# Substitutions in a minibinder against a Nocardia anti-sigma factor antagonist

Target, the Nocardia anti-sigma factor antagonist: MCRASLGRQVRPATATGRGVVPMSSSDDARAAAAPPDRSAEVADLLRFSVFRPRPDIAMMMVYGQIDLWTAPSFREQLARLISARSTLIVIDLSPVTFLSAAGLRVLFDAQMHLEKTCRRMVLITRARCVDRPIEVTGLAPSFHRVPSLDAVLADRGVGYEETA

Starting binder: MSEEELIEKIGELKKKRLESYGFKSPKFQSLLKSKAVILKARKIARARYGKYFKKNPEKEVEVILDILMDIIIQILIDEEP

Co-folded model of the target and the binder:
Amino acid sequence: MCRASLGRQVRPATATGRGVVPMSSSDDARAAAAPPDRSAEVADLLRFSVFRPRPDIAMMMVYGQIDLWTAPSFREQLARLISARSTLIVIDLSPVTFLSAAGLRVLFDAQMHLEKTCRRMVLITRARCVDRPIEVTGLAPSFHRVPSLDAVLADRGVGYEETA
Amino acid sequence: MSEEELIEKIGELKKKRLESYGFKSPKFQSLLKSKAVILKARKIARARYGKYFKKNPEKEVEVILDILMDIIIQILIDEEP
Repeated sequence: MCRASLGRQVRPATATGRGVVPMSSSDDARAAAAPPDRSAEVADLLRFSVFRPRPDIAMMMVYGQIDLWTAPSFREQLARLISARSTLIVIDLSPVTFLSAAGLRVLFDAQMHLEKTCRRMVLITRARCVDRPIEVTGLAPSFHRVPSLDAVLADRGVGYEETA
Repeated sequence: MSEEELIEKIGELKKKRLESYGFKSPKFQSLLKSKAVILKARKIARARYGKYFKKNPEKEVEVILDILMDIIIQILIDEEP
């Protein structure tokens, strides 16, 4: 269940009693000055599962929040997935709970790179918190979105499999 | 960096990215020109990442643009019924 609210922040170890999160004002320069290279704590906010359903398909499921804080981790992991030289890249965003402009930029950069090398990217999207950012930015025509992996495999025409 | 210099650099980076990214919503592009929203994004960026910008001053404009785009995305999502 996605929420498009900016209050999706993790309550790190609720036992800390970090106190009241000021949900009404998220533009207060909140102390998000944590170092970008604390990868262990970022890993709690954004996680990945990587599969190879077929030799020419590389797939990644993405869990959690893609925001300015976690987007560098997303970019790095997506770059690793793409380096595997598969002709079809499948990104499952259905477990994503928040998708920022920084995340959209990572996806768009990947889309453009893959097009230059005659490879395809398909996004699995199910929730408004992923679809709405794509739509309001005008990026919807740039991405091939499907509701499930079954739709990718049943279509057979996604990527170069149909052209050979 | 002055406000005018920031607006100019945002405009240059935005132009390059629009050509590359395909952010094509006219409402989105119109809000990207708003000085008030740009300065709000700068305020947020400095409050969140000021320490990082001291070490990486060349990154400030990119971060401001990313935050600006998030503000605009939320505005547009909130405006639609």

All structures and outcomes were computed rather than measured, with each effect judged by comparing predicted interfaces.

## Step 1: serine 20 to phenylalanine, lysine 40 to arginine, valine 63 to tyrosine, aspartate 70 to tryptophan

In the binder's fourth helix, Asp70 lay against target Ser100 and hydrogen-bonded to the backbone of target Ala101, while Val63 grazed target Leu68. Loop residue Ser20 brushed target Phe108, and Lys40 had no stable partner. The modelled interface deteriorated, and the starting design was kept. Phe20 and Tyr63 gained packing, and Trp70 met target Met23 and Phe98, but the Asp70 hydrogen bond disappeared, a possible cause of the loss.

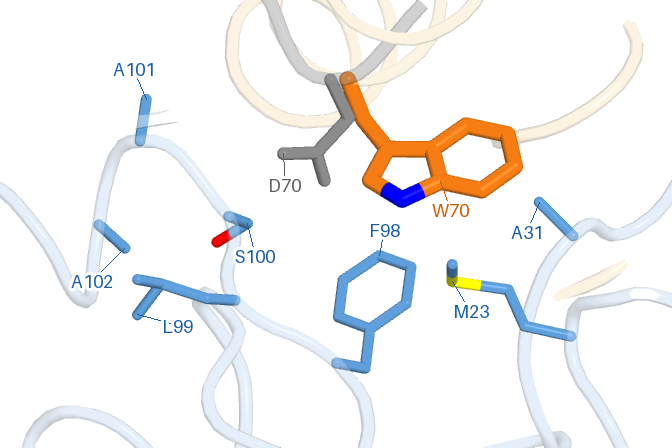
Aspartate 70 to tryptophan near target Met23, Phe98, Ser100 and Ala101, with the old side chain gray, the new one orange and target residues blue. Dashes in these pictures mark polar contacts in a single prediction; the description keeps to bonds found in a majority of the models.

## Step 2: serine 25 to threonine, lysine 40 to tyrosine, isoleucine 73 to phenylalanine, leucine 76 to arginine

In helix 4, Ile73 nestled among target Ala101, Pro133, Val136 and Thr137, and Leu76 covered target Val136. Loop residue Ser25 skimmed target Val136 and Thr137; Lys40 was free. Predicted binding was far weaker, and the variant was dropped. It could not be placed reliably, perhaps because a bulky ring and a charge suited this largely nonpolar patch poorly.

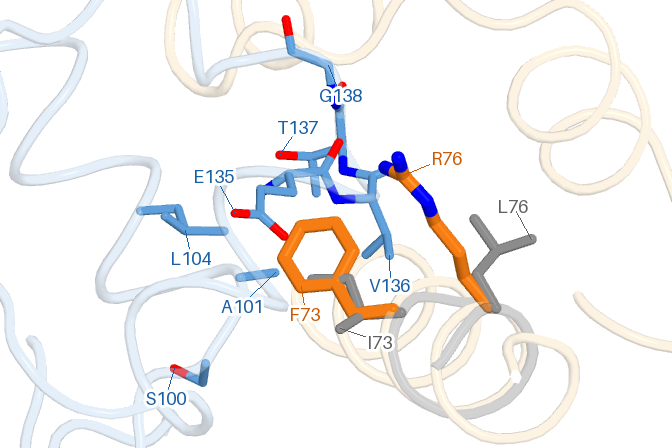
Isoleucine 73 to phenylalanine and leucine 76 to arginine near target Ala101, Val136 and Thr137.

## Step 3: serine 20 to lysine

Ser20, in the loop after helix 1, had only slight contact with target Phe108. The substitution brought a large predicted gain and gave the best design so far. Lys20 formed a salt bridge with target Asp109, and in the shifted pose binder Tyr21 hydrogen-bonded to that same residue. A long, positive side chain apparently recruited an acidic group that serine had left unused.

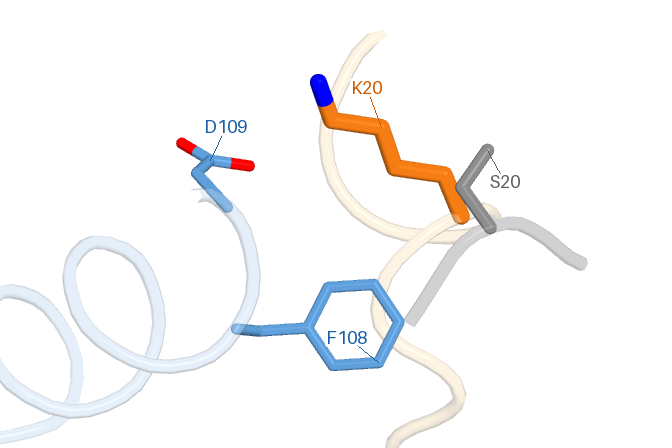
Serine 20 to lysine beside target Phe108 and Asp109.

## Step 4: lysine 55 to glutamate

Lys55, in helix 3, made no lasting contact with the target. The charge reversal was predicted to be harmless but brought no advantage and was not adopted. Glu55 also lacked a partner, which probably explained the indifference.

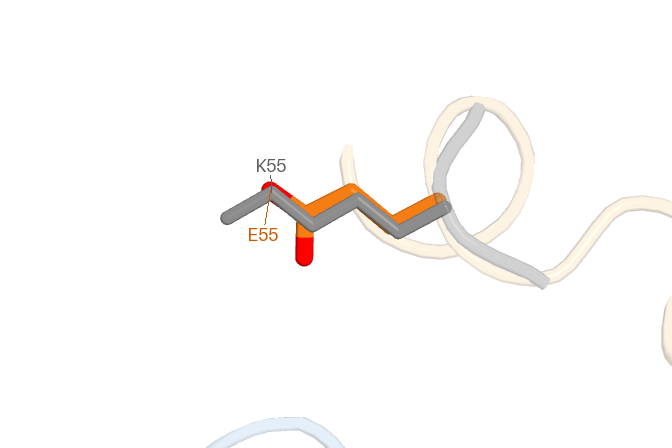
Lysine 55 to glutamate, with no target residue close enough to draw.

## Step 5: aspartate 66 to serine, aspartate 70 to threonine, isoleucine 71 to valine, glutamine 74 to proline

Asp66 touched target Leu68 and formed a salt bridge with target Arg105, while Asp70 bonded to the backbone of target Ala101. Ile71 and Gln74, also in helix 4, had no partners. The calculation strongly disfavored the set, which was discarded. No dependable pose emerged. Removing both carboxylates or putting a helix-breaking proline in helix 4 could have been responsible.

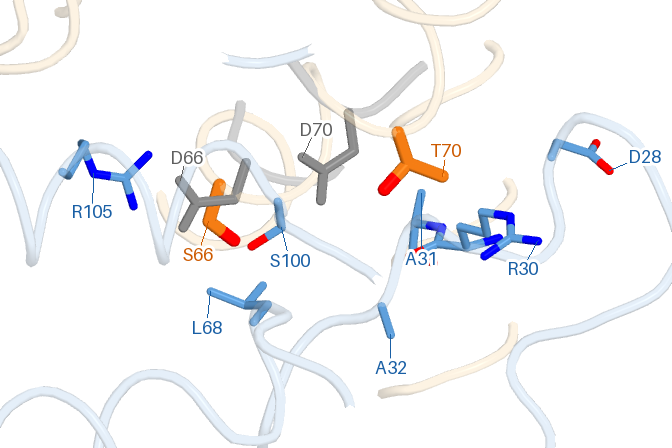
Aspartate 70 to threonine and aspartate 66 to serine near target Leu68, Ser100 and Arg105.

## Step 6: isoleucine 73 to arginine, isoleucine 77 to alanine

Ile73 rested on target Ala101, Pro133 and Thr137, and Ile77, a helical turn away, on target Arg132, Pro133 and Val136. The pair was predicted to be very harmful and was rejected. The binding position became uncertain, plausibly because arginine brought charge into a nonpolar contact while alanine left a gap.

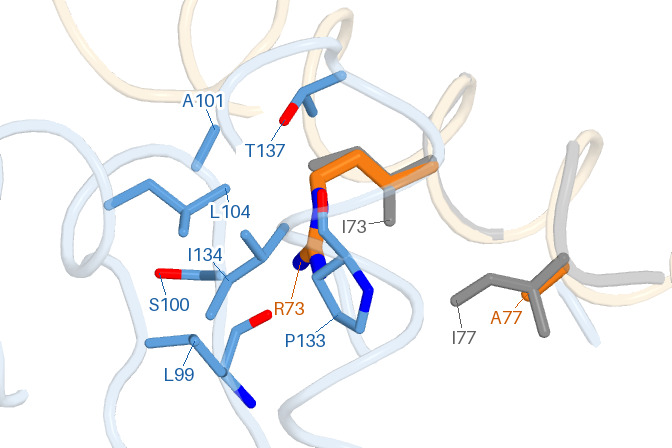
Isoleucine 73 to arginine and isoleucine 77 to alanine near target Ala101, Pro133 and Thr137.

## Step 7: tyrosine 21 to phenylalanine, phenylalanine 23 to tyrosine, serine 25 to glutamate, leucine 76 to tryptophan

In the loop, Tyr21 lay along target Arg105 and Phe108 and hydrogen-bonded to target Asp109. Phe23 contacted target Thr137 and Leu139, while Ser25 grazed target Val136 and Leu76 covered it. A large predicted loss left the step 3 design in place. Phe21 retained only target Arg105, Tyr23 only target Thr137, and Glu25 nothing, although Trp76 still reached target Val136. Losing the Tyr21 hydroxyl may have helped loosen the loop.

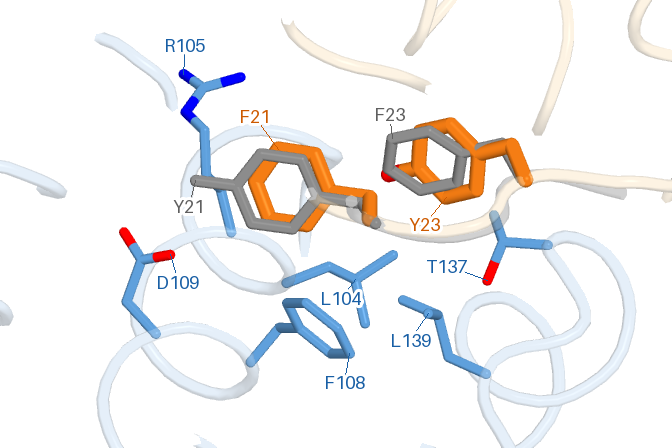
Tyrosine 21 to phenylalanine and phenylalanine 23 to tyrosine near target Arg105, Asp109, Thr137 and Leu139.

## Step 8: tyrosine 21 to methionine, isoleucine 73 to valine

Tyr21 linked the loop to target Arg105, Phe108 and Asp109; Ile73 joined helix 4 to target Ala101, Pro133 and Thr137. The modelled interface deteriorated sharply, so neither substitution was kept. Met21 still packed but no longer bonded to target Asp109, and the Lys20 salt bridge vanished. The shorter Val73 touched only target Pro133 and Val136. Either change could have mattered.

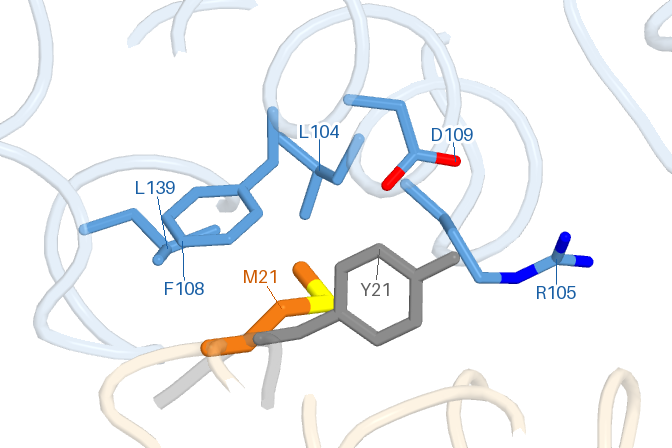
Tyrosine 21 to methionine near target Arg105, Phe108, Asp109 and Leu139.

## Step 9: serine 25 to asparagine, methionine 69 to glutamine

Ser25 skirted target Val136, Thr137 and Gly138, and Met69 in helix 4 sat against target Ala101. Predicted binding was stronger, making this the best design so far. Asn25 hydrogen-bonded to the backbone of target Val136, and its own backbone paired with that of target Thr137. Gln69 preserved the old packing and added a hydrogen bond to target Arg105, whose like-charge encounter with binder Arg17 ceased. Both amides seemed well matched to nearby polar groups, though their contributions were not separated.

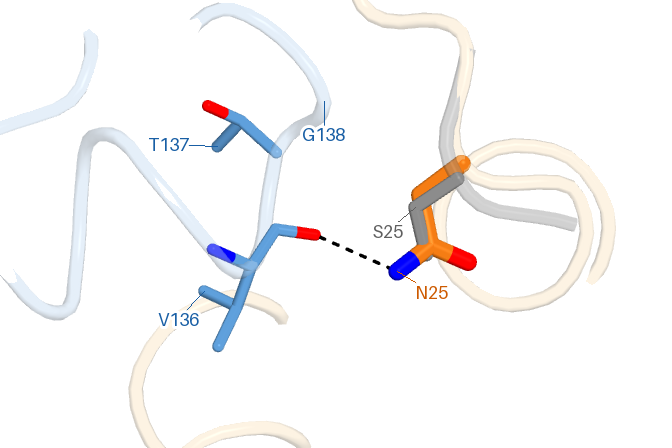
Serine 25 to asparagine beside target Val136, Thr137 and Gly138.

## Step 10: leucine 76 to threonine

Leu76, late in helix 4, leaned on target Val136. This substitution was heavily disfavored by the calculation and was abandoned. Thr76 still touched that valine, but the pose moved and binder Lys24 and Asn25 lost their backbone bonds to target Thr137. Leucine's size and shape may have kept the loop aligned.

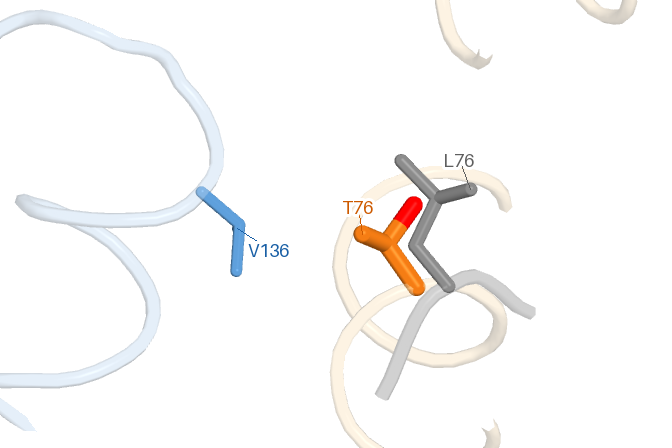
Leucine 76 to threonine beside target Val136.

## Step 11: phenylalanine 23 to leucine, leucine 76 to methionine

Phe23 now spanned target Arg105, Thr137 and Leu139, while Leu76 met target Val136. The result was a large predicted loss, and the step 9 design stood. Leu23 reached only target Leu139, Met76 retained its contact, and the loop's backbone bonds to target Thr137 broke again. Hydrophobicity alone appeared insufficient without the original shapes.

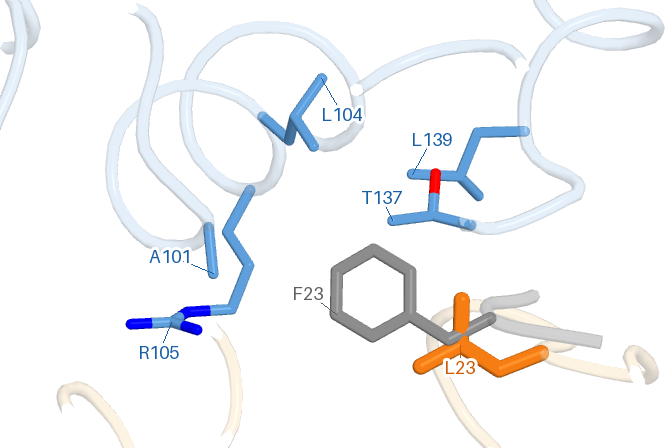
Phenylalanine 23 to leucine near target Arg105, Thr137 and Leu139.

## Step 12: lysine 20 to arginine, arginine 48 to valine, aspartate 70 to valine, isoleucine 77 to glutamine

Lys20 at this stage only brushed target Phe108 and Asp109, and Arg48 in helix 3 was unengaged. Asp70 bonded to target Ala101, and Ile77 contacted target Arg132, Pro133 and Val136. Predicted binding became much weaker, and the set was rejected. No trustworthy pose was found, possibly because Val70 could not accept the hydrogen bond and Gln77 made a nonpolar contact polar.

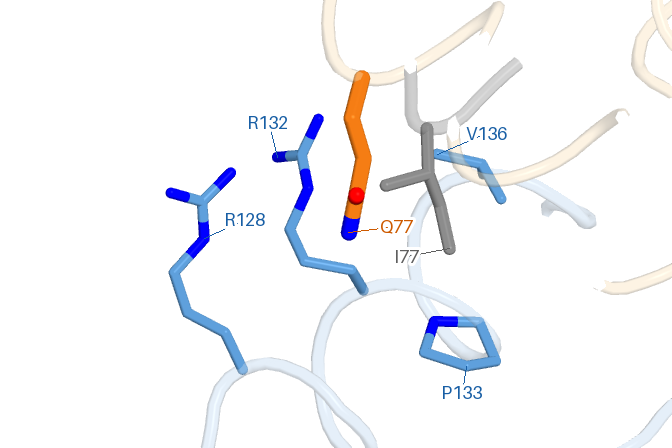
Isoleucine 77 to glutamine near target Arg132, Pro133 and Val136.

## Step 13: arginine 48 to asparagine, aspartate 70 to serine

Arg48 had no regular partner, whereas Asp70 engaged target Ser100 and the backbone of target Ala101. These substitutions were predicted to be highly harmful and were not retained. Asn48 grazed target Ala15 and Thr16, and Ser70 scarcely reached target Ser100. The missing hydrogen bond was the likelier cause, since serine is shorter and uncharged.

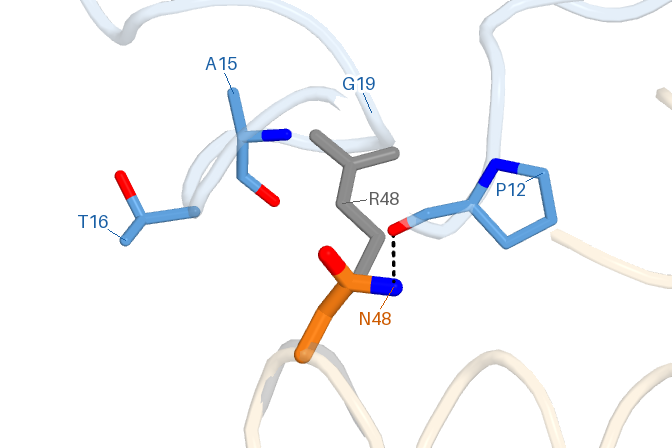
Arginine 48 to asparagine near target Ala15 and Thr16.

## Step 14: tyrosine 21 to lysine, lysine 24 to leucine, phenylalanine 28 to isoleucine, valine 63 to isoleucine

Tyr21 engaged target Arg105, Phe108 and Asp109. The Lys24 backbone and Phe28, in helix 2, both met target Thr137, and Val63 touched target Leu68. The modelled interface deteriorated greatly, leaving the best design so far unchanged. Both isoleucines kept their contacts, and Lys21 formed a salt bridge with target Asp109. That apparently could not offset losing the ring's packing and the loop's backbone bonds to target Thr137.

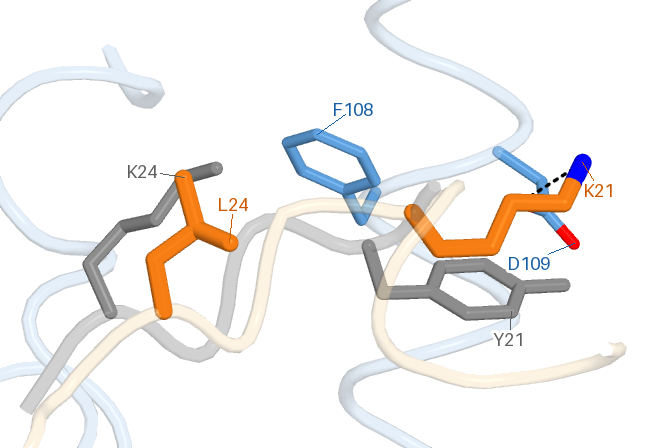
Tyrosine 21 to lysine and lysine 24 to leucine, with target Phe108 and Asp109.

## Step 15: lysine 24 to aspartate, lysine 55 to glutamate, leucine 65 to phenylalanine, glutamate 80 to leucine

Lys24 bonded through its backbone to target Thr137, and Glu80, near the C-terminus, formed a salt bridge with target Arg132. Lys55 and Leu65 were unengaged. The calculation favored the combination, which became the best design so far. Asp24 preserved the backbone bond, while Glu55 and Phe65 found no partners. Leu80 exchanged the salt bridge for packing across target Arg132 and Val136, and binder Tyr52 reached target Trp69. This broader packing may have helped, but the gain could not be assigned to one substitution.

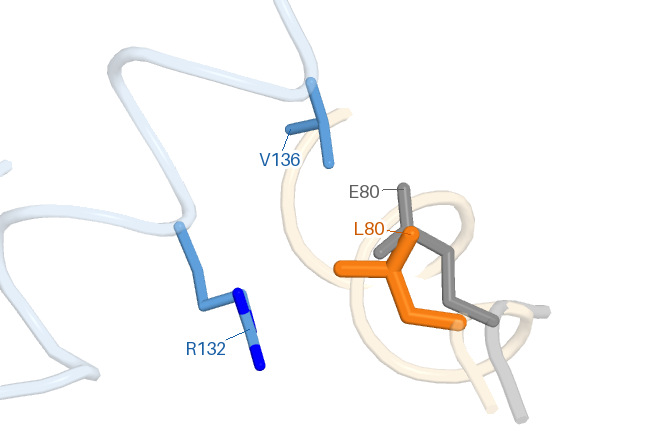
Glutamate 80 to leucine beside target Arg132 and Val136.

## Step 16: phenylalanine 23 to serine, isoleucine 67 to methionine

Phe23 now sat among target Leu104, Arg105, Thr137 and Leu139, and Ile67 in helix 4 skimmed target Leu68. A predicted loss followed, and the pair was dropped. Neither new residue held a contact, and binder Tyr21 moved from target Asp109 toward target Leu139. Serine was probably too small to replace the ring.

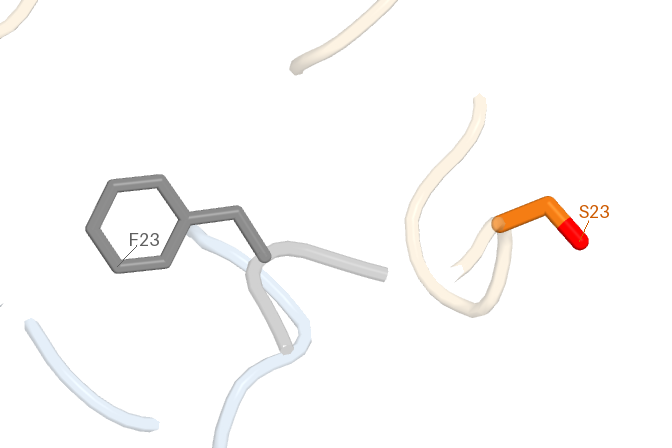
Phenylalanine 23 to serine, with no target residue within drawing distance.

## Step 17: valine 63 to serine

Val63, in helix 4, now rested against target Trp69. Predicted binding was far weaker, so valine stayed. Ser63 only grazed target Leu68, suggesting that a small polar group could not sustain the packing. Binder Phe23 and Asn25 also lost contacts, a distant effect that the local change did not readily explain.

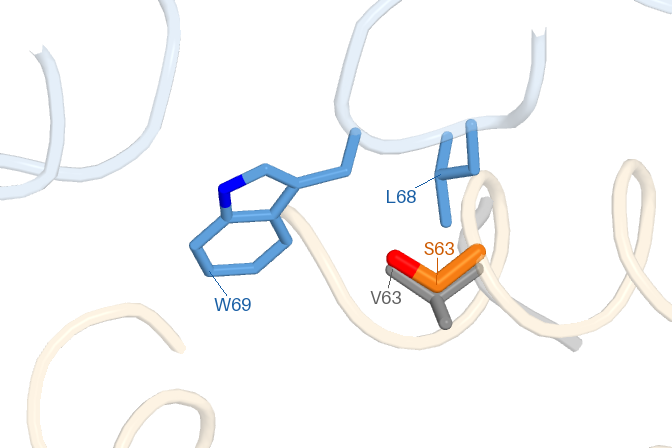
Valine 63 to serine beside target Leu68 and Trp69.

## Step 18: phenylalanine 23 to lysine

Phe23 filled the space between target Leu104, Arg105, Thr137 and Leu139. The substitution was predicted to be harmful and was not adopted. Lys23 found no partner, Tyr21 released target Asp109, and Asp24 lost its backbone bond. The aromatic ring thus seemed to position its loop neighbors as well as to pack.

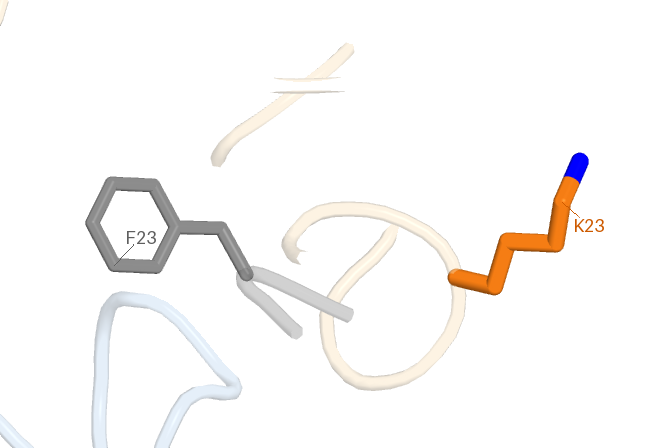
Phenylalanine 23 to lysine, with no target residue near enough to show.

## Final design and interface preferences

The best design overall combined the substitutions from steps 3, 9 and 15. Its interface was confidently modelled, and its predicted binding was far stronger than at the start.

Final binder: MSEEELIEKIGELKKKRLEKYGFDNPKFQSLLKSKAVILKARKIARARYGKYFKENPEKEVEVIFDILQDIIIQILIDELP

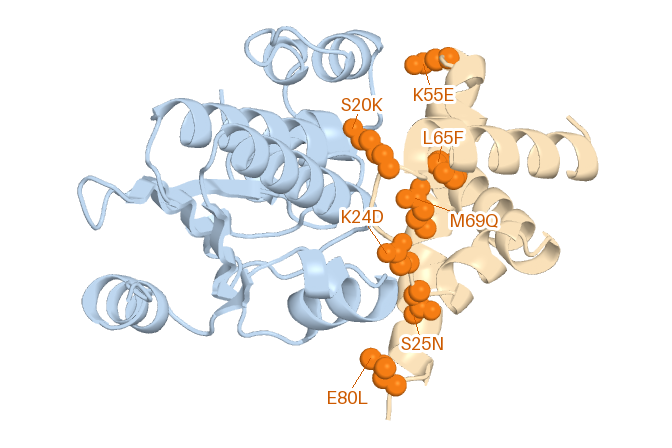
The final complex, with the target pale blue, the binder pale orange and side chains that differ from the start as orange spheres.

In the binder's loop, the predictions favored Lys20 and Tyr21 facing target Asp109, Phe23 against target Leu104 and Leu139, and Asn25 bonding to the backbone at target Val136 and Thr137. In helix 4, they favored polar partners for target Arg105 (Asp66 and Gln69) and for the backbone of target Ala101 (Asp70). Aliphatic Ile73, Leu76, Ile77 and Leu80 covered the surface around target Pro133 and Val136, while Val63, supported by Tyr49 and Tyr52, met target Trp69.

Every variant that replaced binder Tyr21, Phe23, Asp70, Ile73, Leu76 or Ile77 was disfavored, although most carried several substitutions. The clearest predicted penalties, isolated by single substitutions, came from small polar residues at positions 63 and 76 and from lysine in place of the ring at position 23.